The target was the mercuric resistance operon regulatory protein from Pseudomonadota.

Target sequence: MGNLTIGKLAKQASVGVETLRYYERRGLIEPQRRTDSGYRLYDDDARRRLQFIRRAQTLGFSLDEIAELLSLSNQPTASAADVKHLARAKIDDIEARIRDLERMKIALSELKEQCPGHTGTTAQCPILAALSQKGTSPGDGGAK

Starting minibinder, 77 residues: SFKELLDEIANSPAFQKFQAENQKEYAYFREEFADEGGDEGEEEREARILANYQRMMREFNPYYEDYTAVGKLKAAQ

Computed backbone of the complex, before any changes:
């Protein structure tokens, strides 16, 4: 029987109420029933789905991909190949991110090798100079 | 140079996918809360919605802090 309000579910899962409202809007969770006054009530299945969603997000799955995983998990006759394809695509995403991090590491290592260390001041530090420089590129569309 | 690094990462497939997904996700999130705001002003409501979104994304998206940092550093360039 569903007895958890959205506030109690959010507290148990250590997430914001706005996050749960958003997941519900995206169709990822739903209440089990409503009270006579209209409040949504959630059961243990909603809590389990929330844990599934959180774990999948930690691995880097988007909410669209998580919706697909949940749909496949509710179809016991569905082919495991569909899940395997989603996992492969996510591994490829992770590999691409690792390459970006490697580029960052190499660039910082080169700056570190140019740093005078004990023989100079922070005014002479190429690391701080590189981080302080203004660029001319306007493409920053992902700042939010 | 560091500027060239930021340009390379910003043009990478991983960053572009993050950017597209993040922009889409924020648009959905903002729409869910667009009608909320009793006596607060529009600027205050928009700041609150953005702060809530960022809290959600930091909590659950492992790419969020790294790639938003790249975008912020490019904007400061």

All structures and binding outcomes below were computed predictions, not measurements.

## Mutant 1: M56L

M56, in the binder's third helix, rested against target T19 and Y22. The M56L complex was predicted to hold together about as tightly as that of the starting design, so the mutation was not kept.

Leucine reached the same target residues, which suggested that either hydrophobic side chain could cover this spot. Elsewhere, binder Y28 and E59 gained hydrogen bonds while E31 and E32 lost salt bridges.

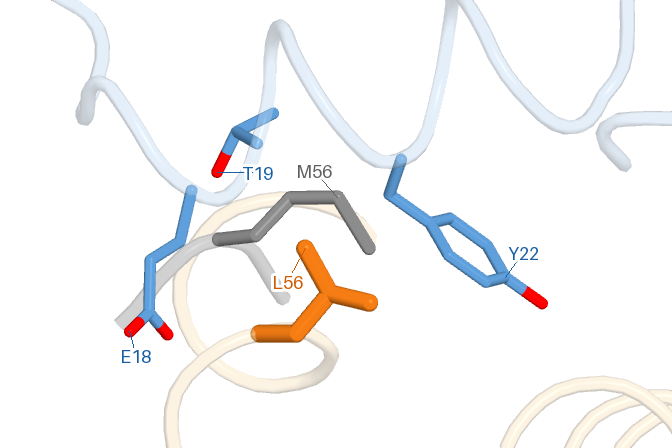
M56L beside target E18, T19 and Y22, with the old side chain in gray, the new one in orange and the target's residues in blue. These views use one predicted model apiece and draw its polar contacts as dashes; some don't hold up in repeat predictions, and the text doesn't count them.

## Mutant 2: A14L+E36P

Binder A14, in helix 2, lay against target A96, and binder E36, in a loop, formed a salt bridge with target R21. The predicted effect of A14L+E36P on target engagement was a large reduction from the starting design, and both mutations were dropped.

The mutant could not be placed reliably on the target. Leucine may have crowded a site sized for alanine, or proline may have distorted the loop while removing its charge; the pairing left the cause open.

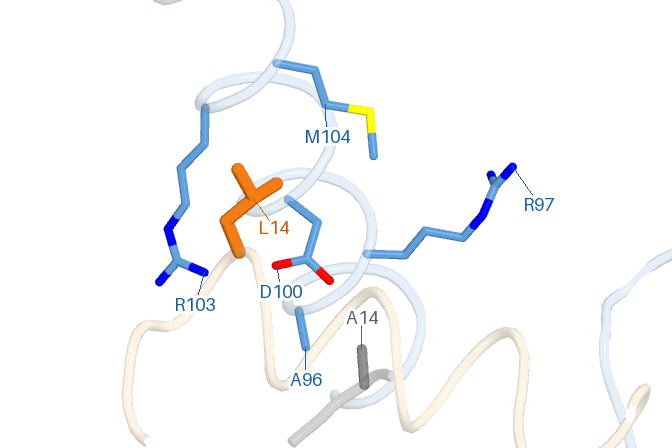
A14L laid onto the earlier design's pose, near target A96, R97 and D100.

## Mutant 3: E25Q

E25, in binder helix 2, hydrogen-bonded to target Y22 through both backbone and side chain, paired with target R26 and touched target L63. Grafting E25Q onto the starting design loosened its predicted grip, and the mutation was discarded.

No dependable bound arrangement emerged. Glutamine has nearly the shape of glutamate and can still form hydrogen bonds, so the missing negative charge opposite R26 was the likely cause.

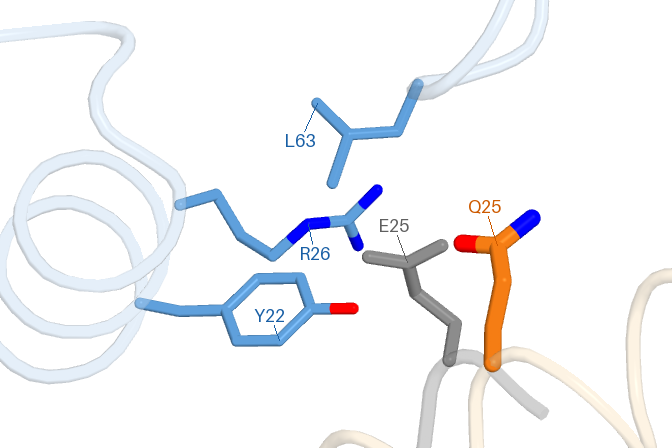
E25Q with target Y22, R26 and L63.

## Mutant 4: N61S+V70F

Binder N61, in a loop, had no lasting contact with the target, and V70, in helix 4, only grazed target M104. Against the starting design, N61S+V70F likely tied on predicted binding and was not carried forward.

F70 settled against M104 and S61 brushed target Q57, while binder E32 lost its salt bridge to target R21. The added hydrophobic contact was apparently of little value or offset by the other changes.

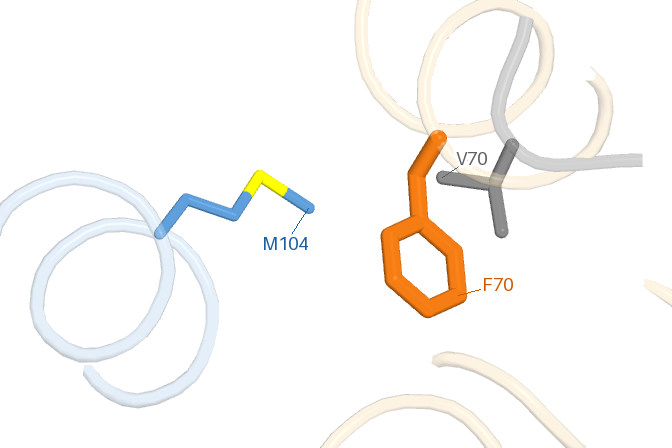
V70F next to target M104.

## Mutant 5: N52M+T68S

Binder N52, in helix 3, just reached target E18, and T68, in helix 4, skimmed target A143 and K144. The N52M+T68S complex was modelled as about equally tight, so the starting design remained the best so far.

M52 made fuller contact with E18, S68 had no regular partner, and binder F60 picked up target Y23. Methionine against a charged glutamate is an indifferent match, which may explain why closer packing brought no benefit.

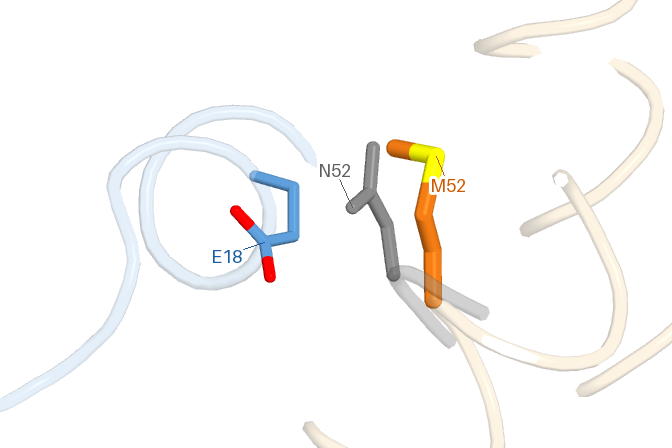
N52M next to target E18.

## Mutant 6: E36D

The binder's loop residue E36 was paired with target R21. With E36D, computed target engagement was comparable to that of the starting design, and glutamate stayed.

Aspartate made the same salt bridge. The loop seemed able to present a carboxylate to the arginine even on a side chain one carbon shorter.

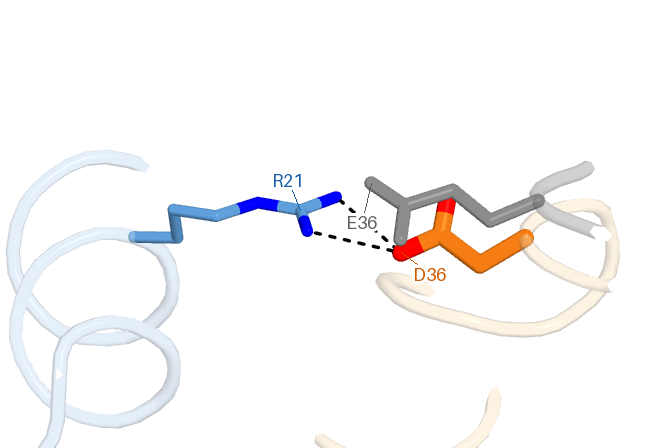
E36D opposite target R21.

## Mutant 7: K3N

K3, in binder helix 1, made only glancing contact with target G135. Introducing K3N left the starting design's predicted grip about unchanged, and it was not adopted.

Asparagine found no consistent partner, as might be expected at the rim of an interface. The salt bridges from binder E31 to target R25 and from binder E32 to target R21 also disappeared, a hint that they contributed little.

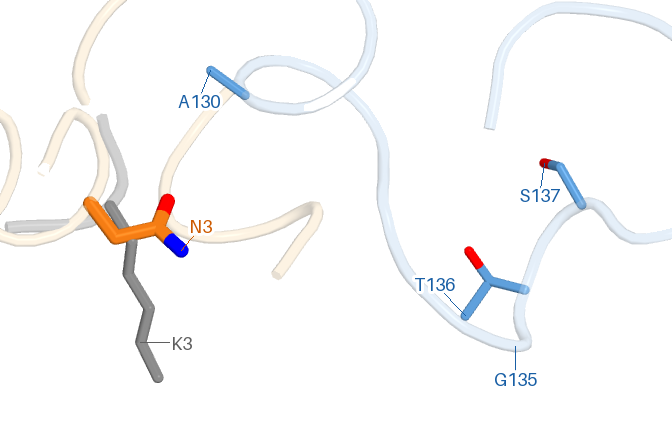
K3N near target A130, G135, T136 and S137.

## Mutant 8: E25M+K72E

Binder E25 engaged target Y22, R26 and L63, whereas K72, in helix 4, had no sustained target contact. Against the starting design, E25M+K72E likely lost on predicted binding, and neither mutation was retained.

The binder's position on the target became uncertain. Methionine offers packing but cannot replace a carboxylate's salt bridge. Given the result for E25Q, position 25 was the likelier cause, although the charge reversal at 72 was not tested alone.

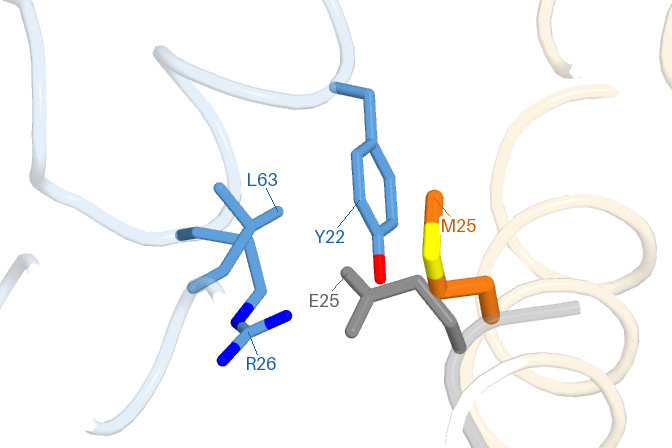
E25M with target Y22, R26 and L63.

## Mutant 9: D66F

D66, in binder helix 4, formed a salt bridge with target R97. The D66F complex was predicted to be tighter than the starting one, and this mutant became the best design so far.

Phenylalanine lay across target D100, L101 and M104. Covering the nonpolar leucine and methionine was probably worth more than the ion pair, and the swap also removed a negative charge near D100. Elsewhere, binder E8 gained a salt bridge to target R103, and binder K17 lost one to target E65.

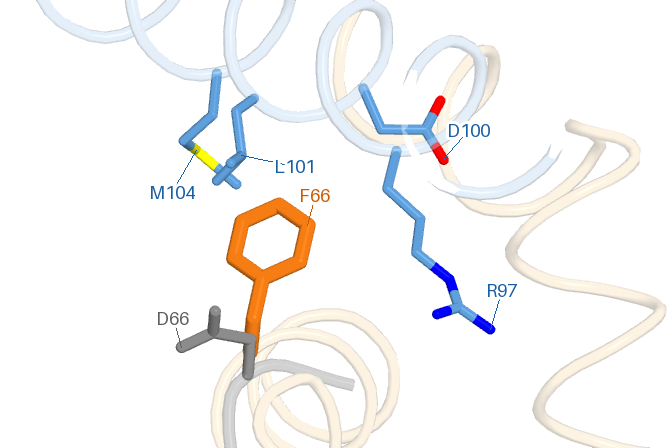
D66F among target R97, D100, L101 and M104.

## Mutant 10: L5A

In the D66F design, L5 of binder helix 1 sat against target I106 and A107. The modelled effect of L5A was improved target engagement, making L5A+D66F the best design so far.

Alanine only lightly touched target R103 and A107, while binder F2 gained contact with target M104. The smaller side chain may have let helix 1 seat more comfortably, but its own contacts did not explain the gain.

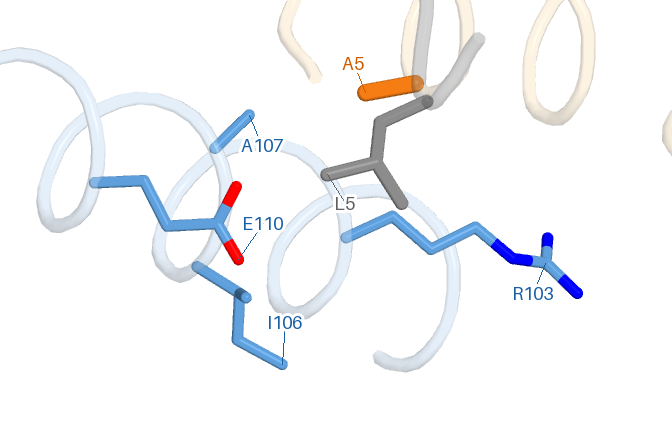
L5A facing target R103, I106, A107 and E110.

## Mutant 11: S1Y

S1, at the binder's N terminus, was in marginal contact with target A107 and E110. Grafting S1Y onto the best design so far weakened its predicted hold on the target, so serine stayed.

Tyrosine leaned on E110, and no other contacts were gained or lost. The contacts gave no clear reason for the decline.

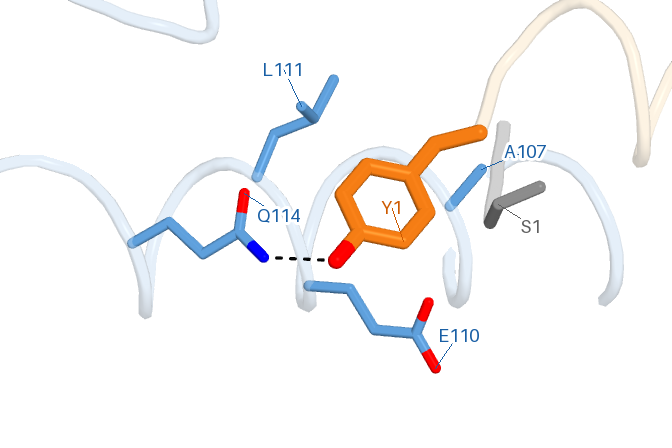
S1Y near target A107, E110, L111 and Q114.

## Mutant 12: E25F+E32Y

Both positions lay in binder helix 2. E25 held target Y22, R26 and L63 while sitting near the like charge of target D64, and E32 formed salt bridges with target R21 and R25. Against the best design so far, E25F+E32Y likely lost by a wide margin on predicted binding and was rejected.

No trustworthy placement was obtained, as with the other replacements of E25. Losing that carboplate-mediated pairing with R26 probably contributed, and the bulk of the new aromatic rings may have deepened the loss.

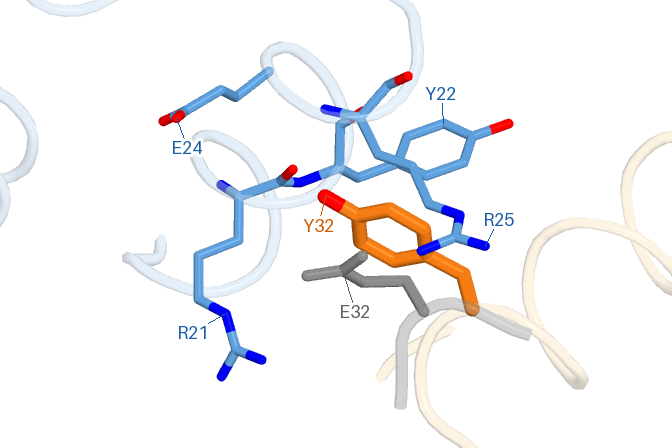
E32Y laid onto the earlier design's pose, with target R21, Y22, E24 and R25.

## Mutant 13: E32V+M57Q

Binder E32 paired with target R21 and R25, while M57, in helix 3, did not regularly meet the target. The E32V+M57Q mutant was expected to bind about as tightly as the best design so far and was set aside.

Valine nestled against target Y22 and R25, and Q57 stayed out of the interface. Binder E25 added packing against Y22, while binder E31 lost its bridge to R25. Nonpolar contact at position 32 appeared able to stand in for charge pairing.

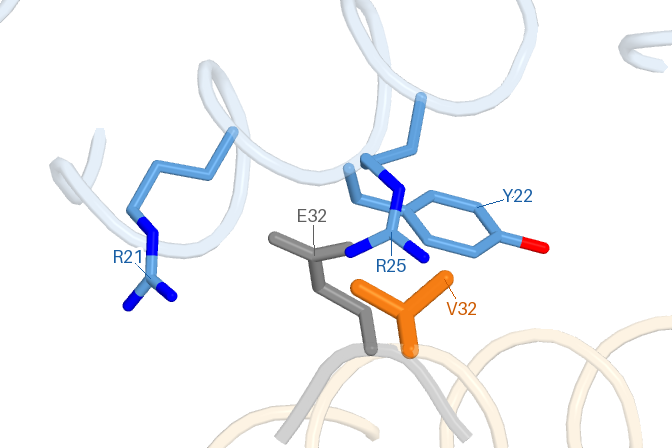
E32V with target R21, Y22 and R25.

## Mutant 14: F60V

F60, in binder helix 3, covered target V15, T19, R54 and Q57. Predicted target engagement with F60V was on a par with the best design so far, and the mutation was not kept.

Valine retained only Q57, but neighboring binder E59 gained hydrogen bonds to target T19 and the backbone of target G16. These may have compensated for the missing ring.

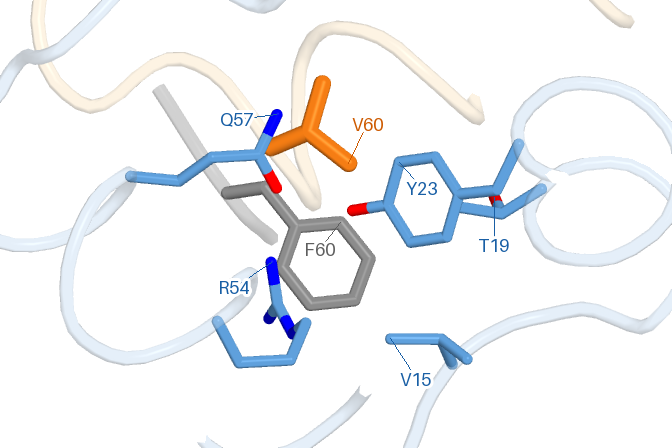
F60V among target V15, T19, R54 and Q57.

## Mutant 15: Y28D+F60N

Binder Y28, in helix 2, lay against target Y22 and R26, and binder F60 against target V15, T19, R54 and Q57. Adding Y28D+F60N to the best design so far left its modelled grip much the same, and the pair went no further.

D28 still touched Y22, while N60 touched Q57 and hydrogen-bonded to R54. Neither of the binder's rings seemed essential, though opposing effects of the two mutations could not be excluded.

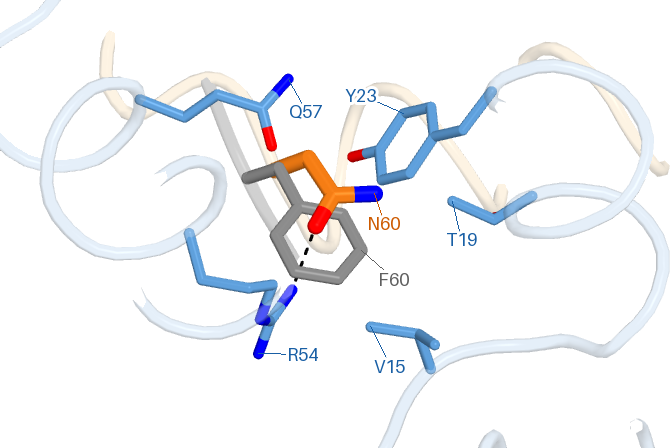
F60N among target V15, T19, R54 and Q57.

## Mutant 16: E36D+Y63H

Binder E36 was bridged to target R21, and Y63, in helix 4, rested on target R97. Against the best design so far, E36D+Y63H was a likely tie in computed binding and was not taken up.

D36 again preserved the salt bridge. Histidine stayed against R97 and added a hydrogen bond to it, while binder E31 lost its pairing with target R25. Both replacements largely reproduced the old contacts, which probably accounted for the tie.

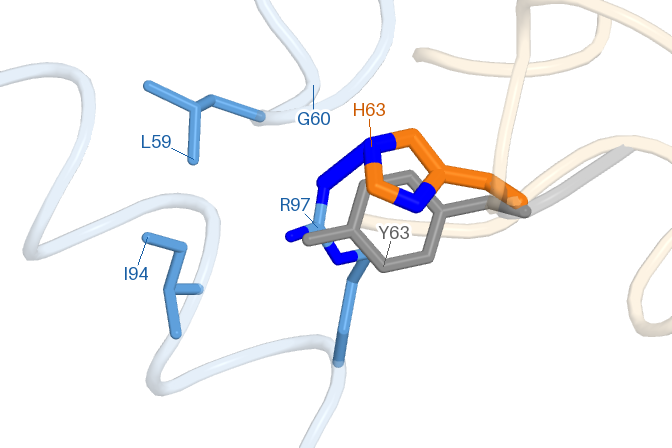
Y63H near target L59, G60, I94 and R97.

## Mutant 17: E32A+F60T

Binder E32 made ion pairs with target R21 and R25, and binder F60 spanned target V15, T19, R54 and Q57. The E32A+F60T complex was predicted to be tighter than that of the best design so far, and both mutations joined L5A+D66F.

Alanine fitted against target Y22 and R25, with a backbone hydrogen bond to R25, and binder E25 and F33 gained packing against Y22. Threonine kept Q57, and binder E59 reached V15. A closer fit of helix 2 around Y22 was a plausible reason, but neither mutation was tested alone.

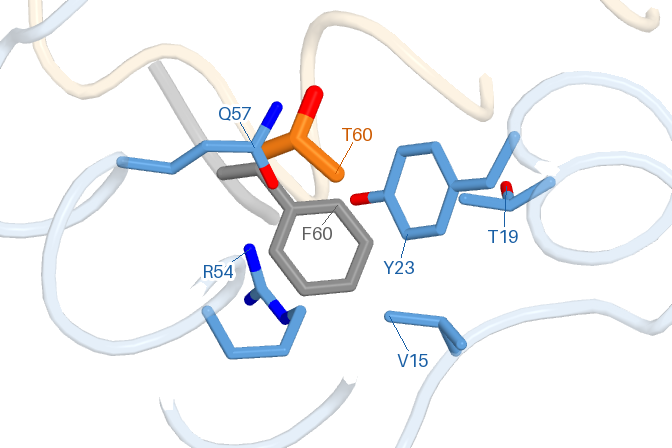
F60T among target V15, T19, R54 and Q57.

## Mutant 18: F33M+F66L

Binder F33, in helix 2, contacted target R21 and Y22, and F66, in helix 4, covered target D100, L101 and M104. The computed effect of F33M+F66L was reduced engagement relative to the best design so far, so both phenylalanines stayed.

Methionine shifted to target Y22 and R25, and leucine reached only L101. Poorer coverage of the patch around M104 would fit the earlier gain from D66F, although losing the ring at 33 may also have mattered.

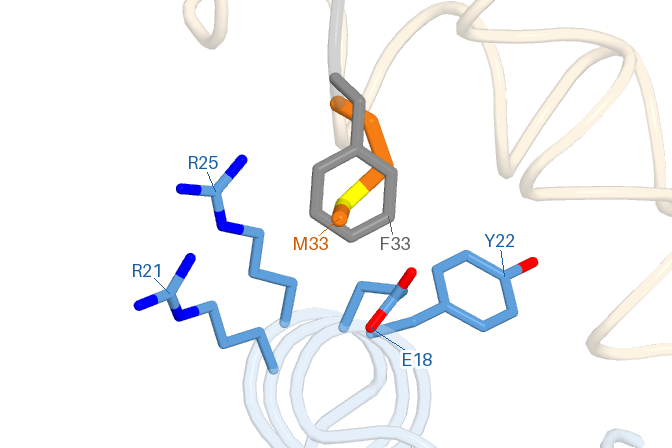
F33M with target E18, R21, Y22 and R25.

## Mutant 19: K24R+Y63G

Binder K24, in helix 2, formed a salt bridge with target D64, and binder Y63 lay against target R97. Grafting K24R+Y63G onto the best design so far improved its predicted grip, and both mutations were kept.

Arginine maintained the bridge, while glycine scarcely reached R97. Binder A5 and E8 closed onto target R103, and binder K17 no longer sat near the like charge of target K90. Arginine's broad charged group may have suited D64, or removing the ring may have let the binder settle differently; the credit could not be divided.

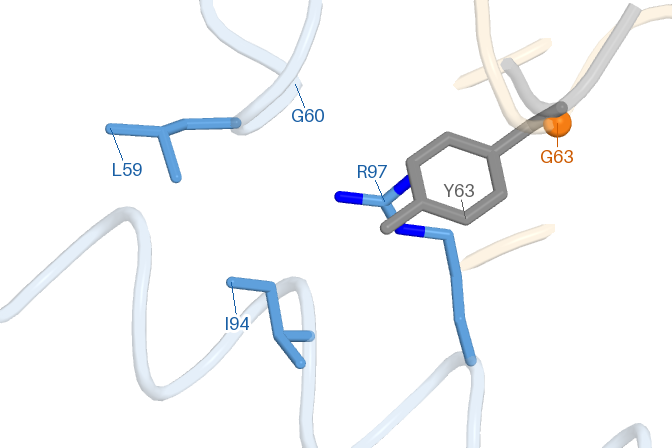
Y63G near target L59, G60, I94 and R97.

## The best design and what the target favors

The best design overall carried L5A+K24R+E32A+F60T+Y63G+D66F. It was predicted to bind far better than the start, with a confidently modelled interface.

Final sequence: SFKEALDEIANSPAFQKFQAENQREYAYFREAFADEGGDEGEEEREARILANYQRMMRETNPGYEFYTAVGKLKAAQ

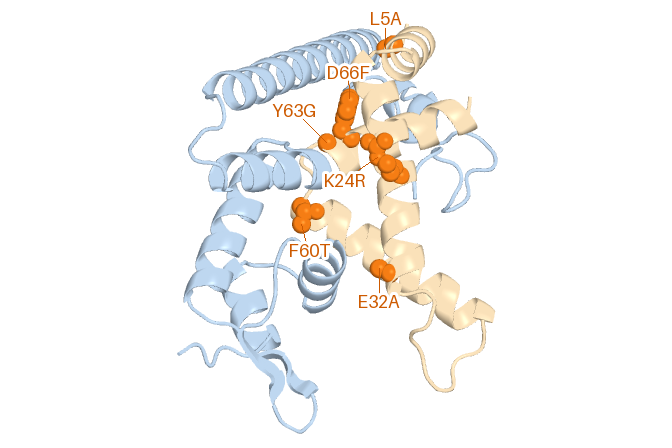
The whole final complex, with the target in pale blue, the binder in pale orange and the side chains that differ from the start as orange spheres.

The predictions favored a binder anchored on two helical patches of the target. At target R21, Y22, R25 and R26, the clearest preference was for glutamate at binder position 25, hydrogen-bonded to Y22 and paired with R26. Binder Y28, F29, A32, F33 and M56 packed around the same tyrosine, and either acidic residue at 36 served target R21.

At the target helix running from D93 to M104, the predictions favored phenylalanine at binder position 66 over L101 and M104, and alanine rather than leucine at 5. Binder I9 added packing there, S12 and Y67 hydrogen-bonded to target D100, and binder E8 and K17 paired with target R103 and D93, respectively.

Larger side chains were not always preferred. Alanine at binder position 32 with threonine at 60 was favored as a pair, as was arginine at 24 with glycine at 63, and the salt bridges of binder E31 and E32 appeared dispensable. The predictions argued against tyrosine at position 1, the combinations A14L+E36P and F33M+F66L, and, most consistently, replacing binder E25.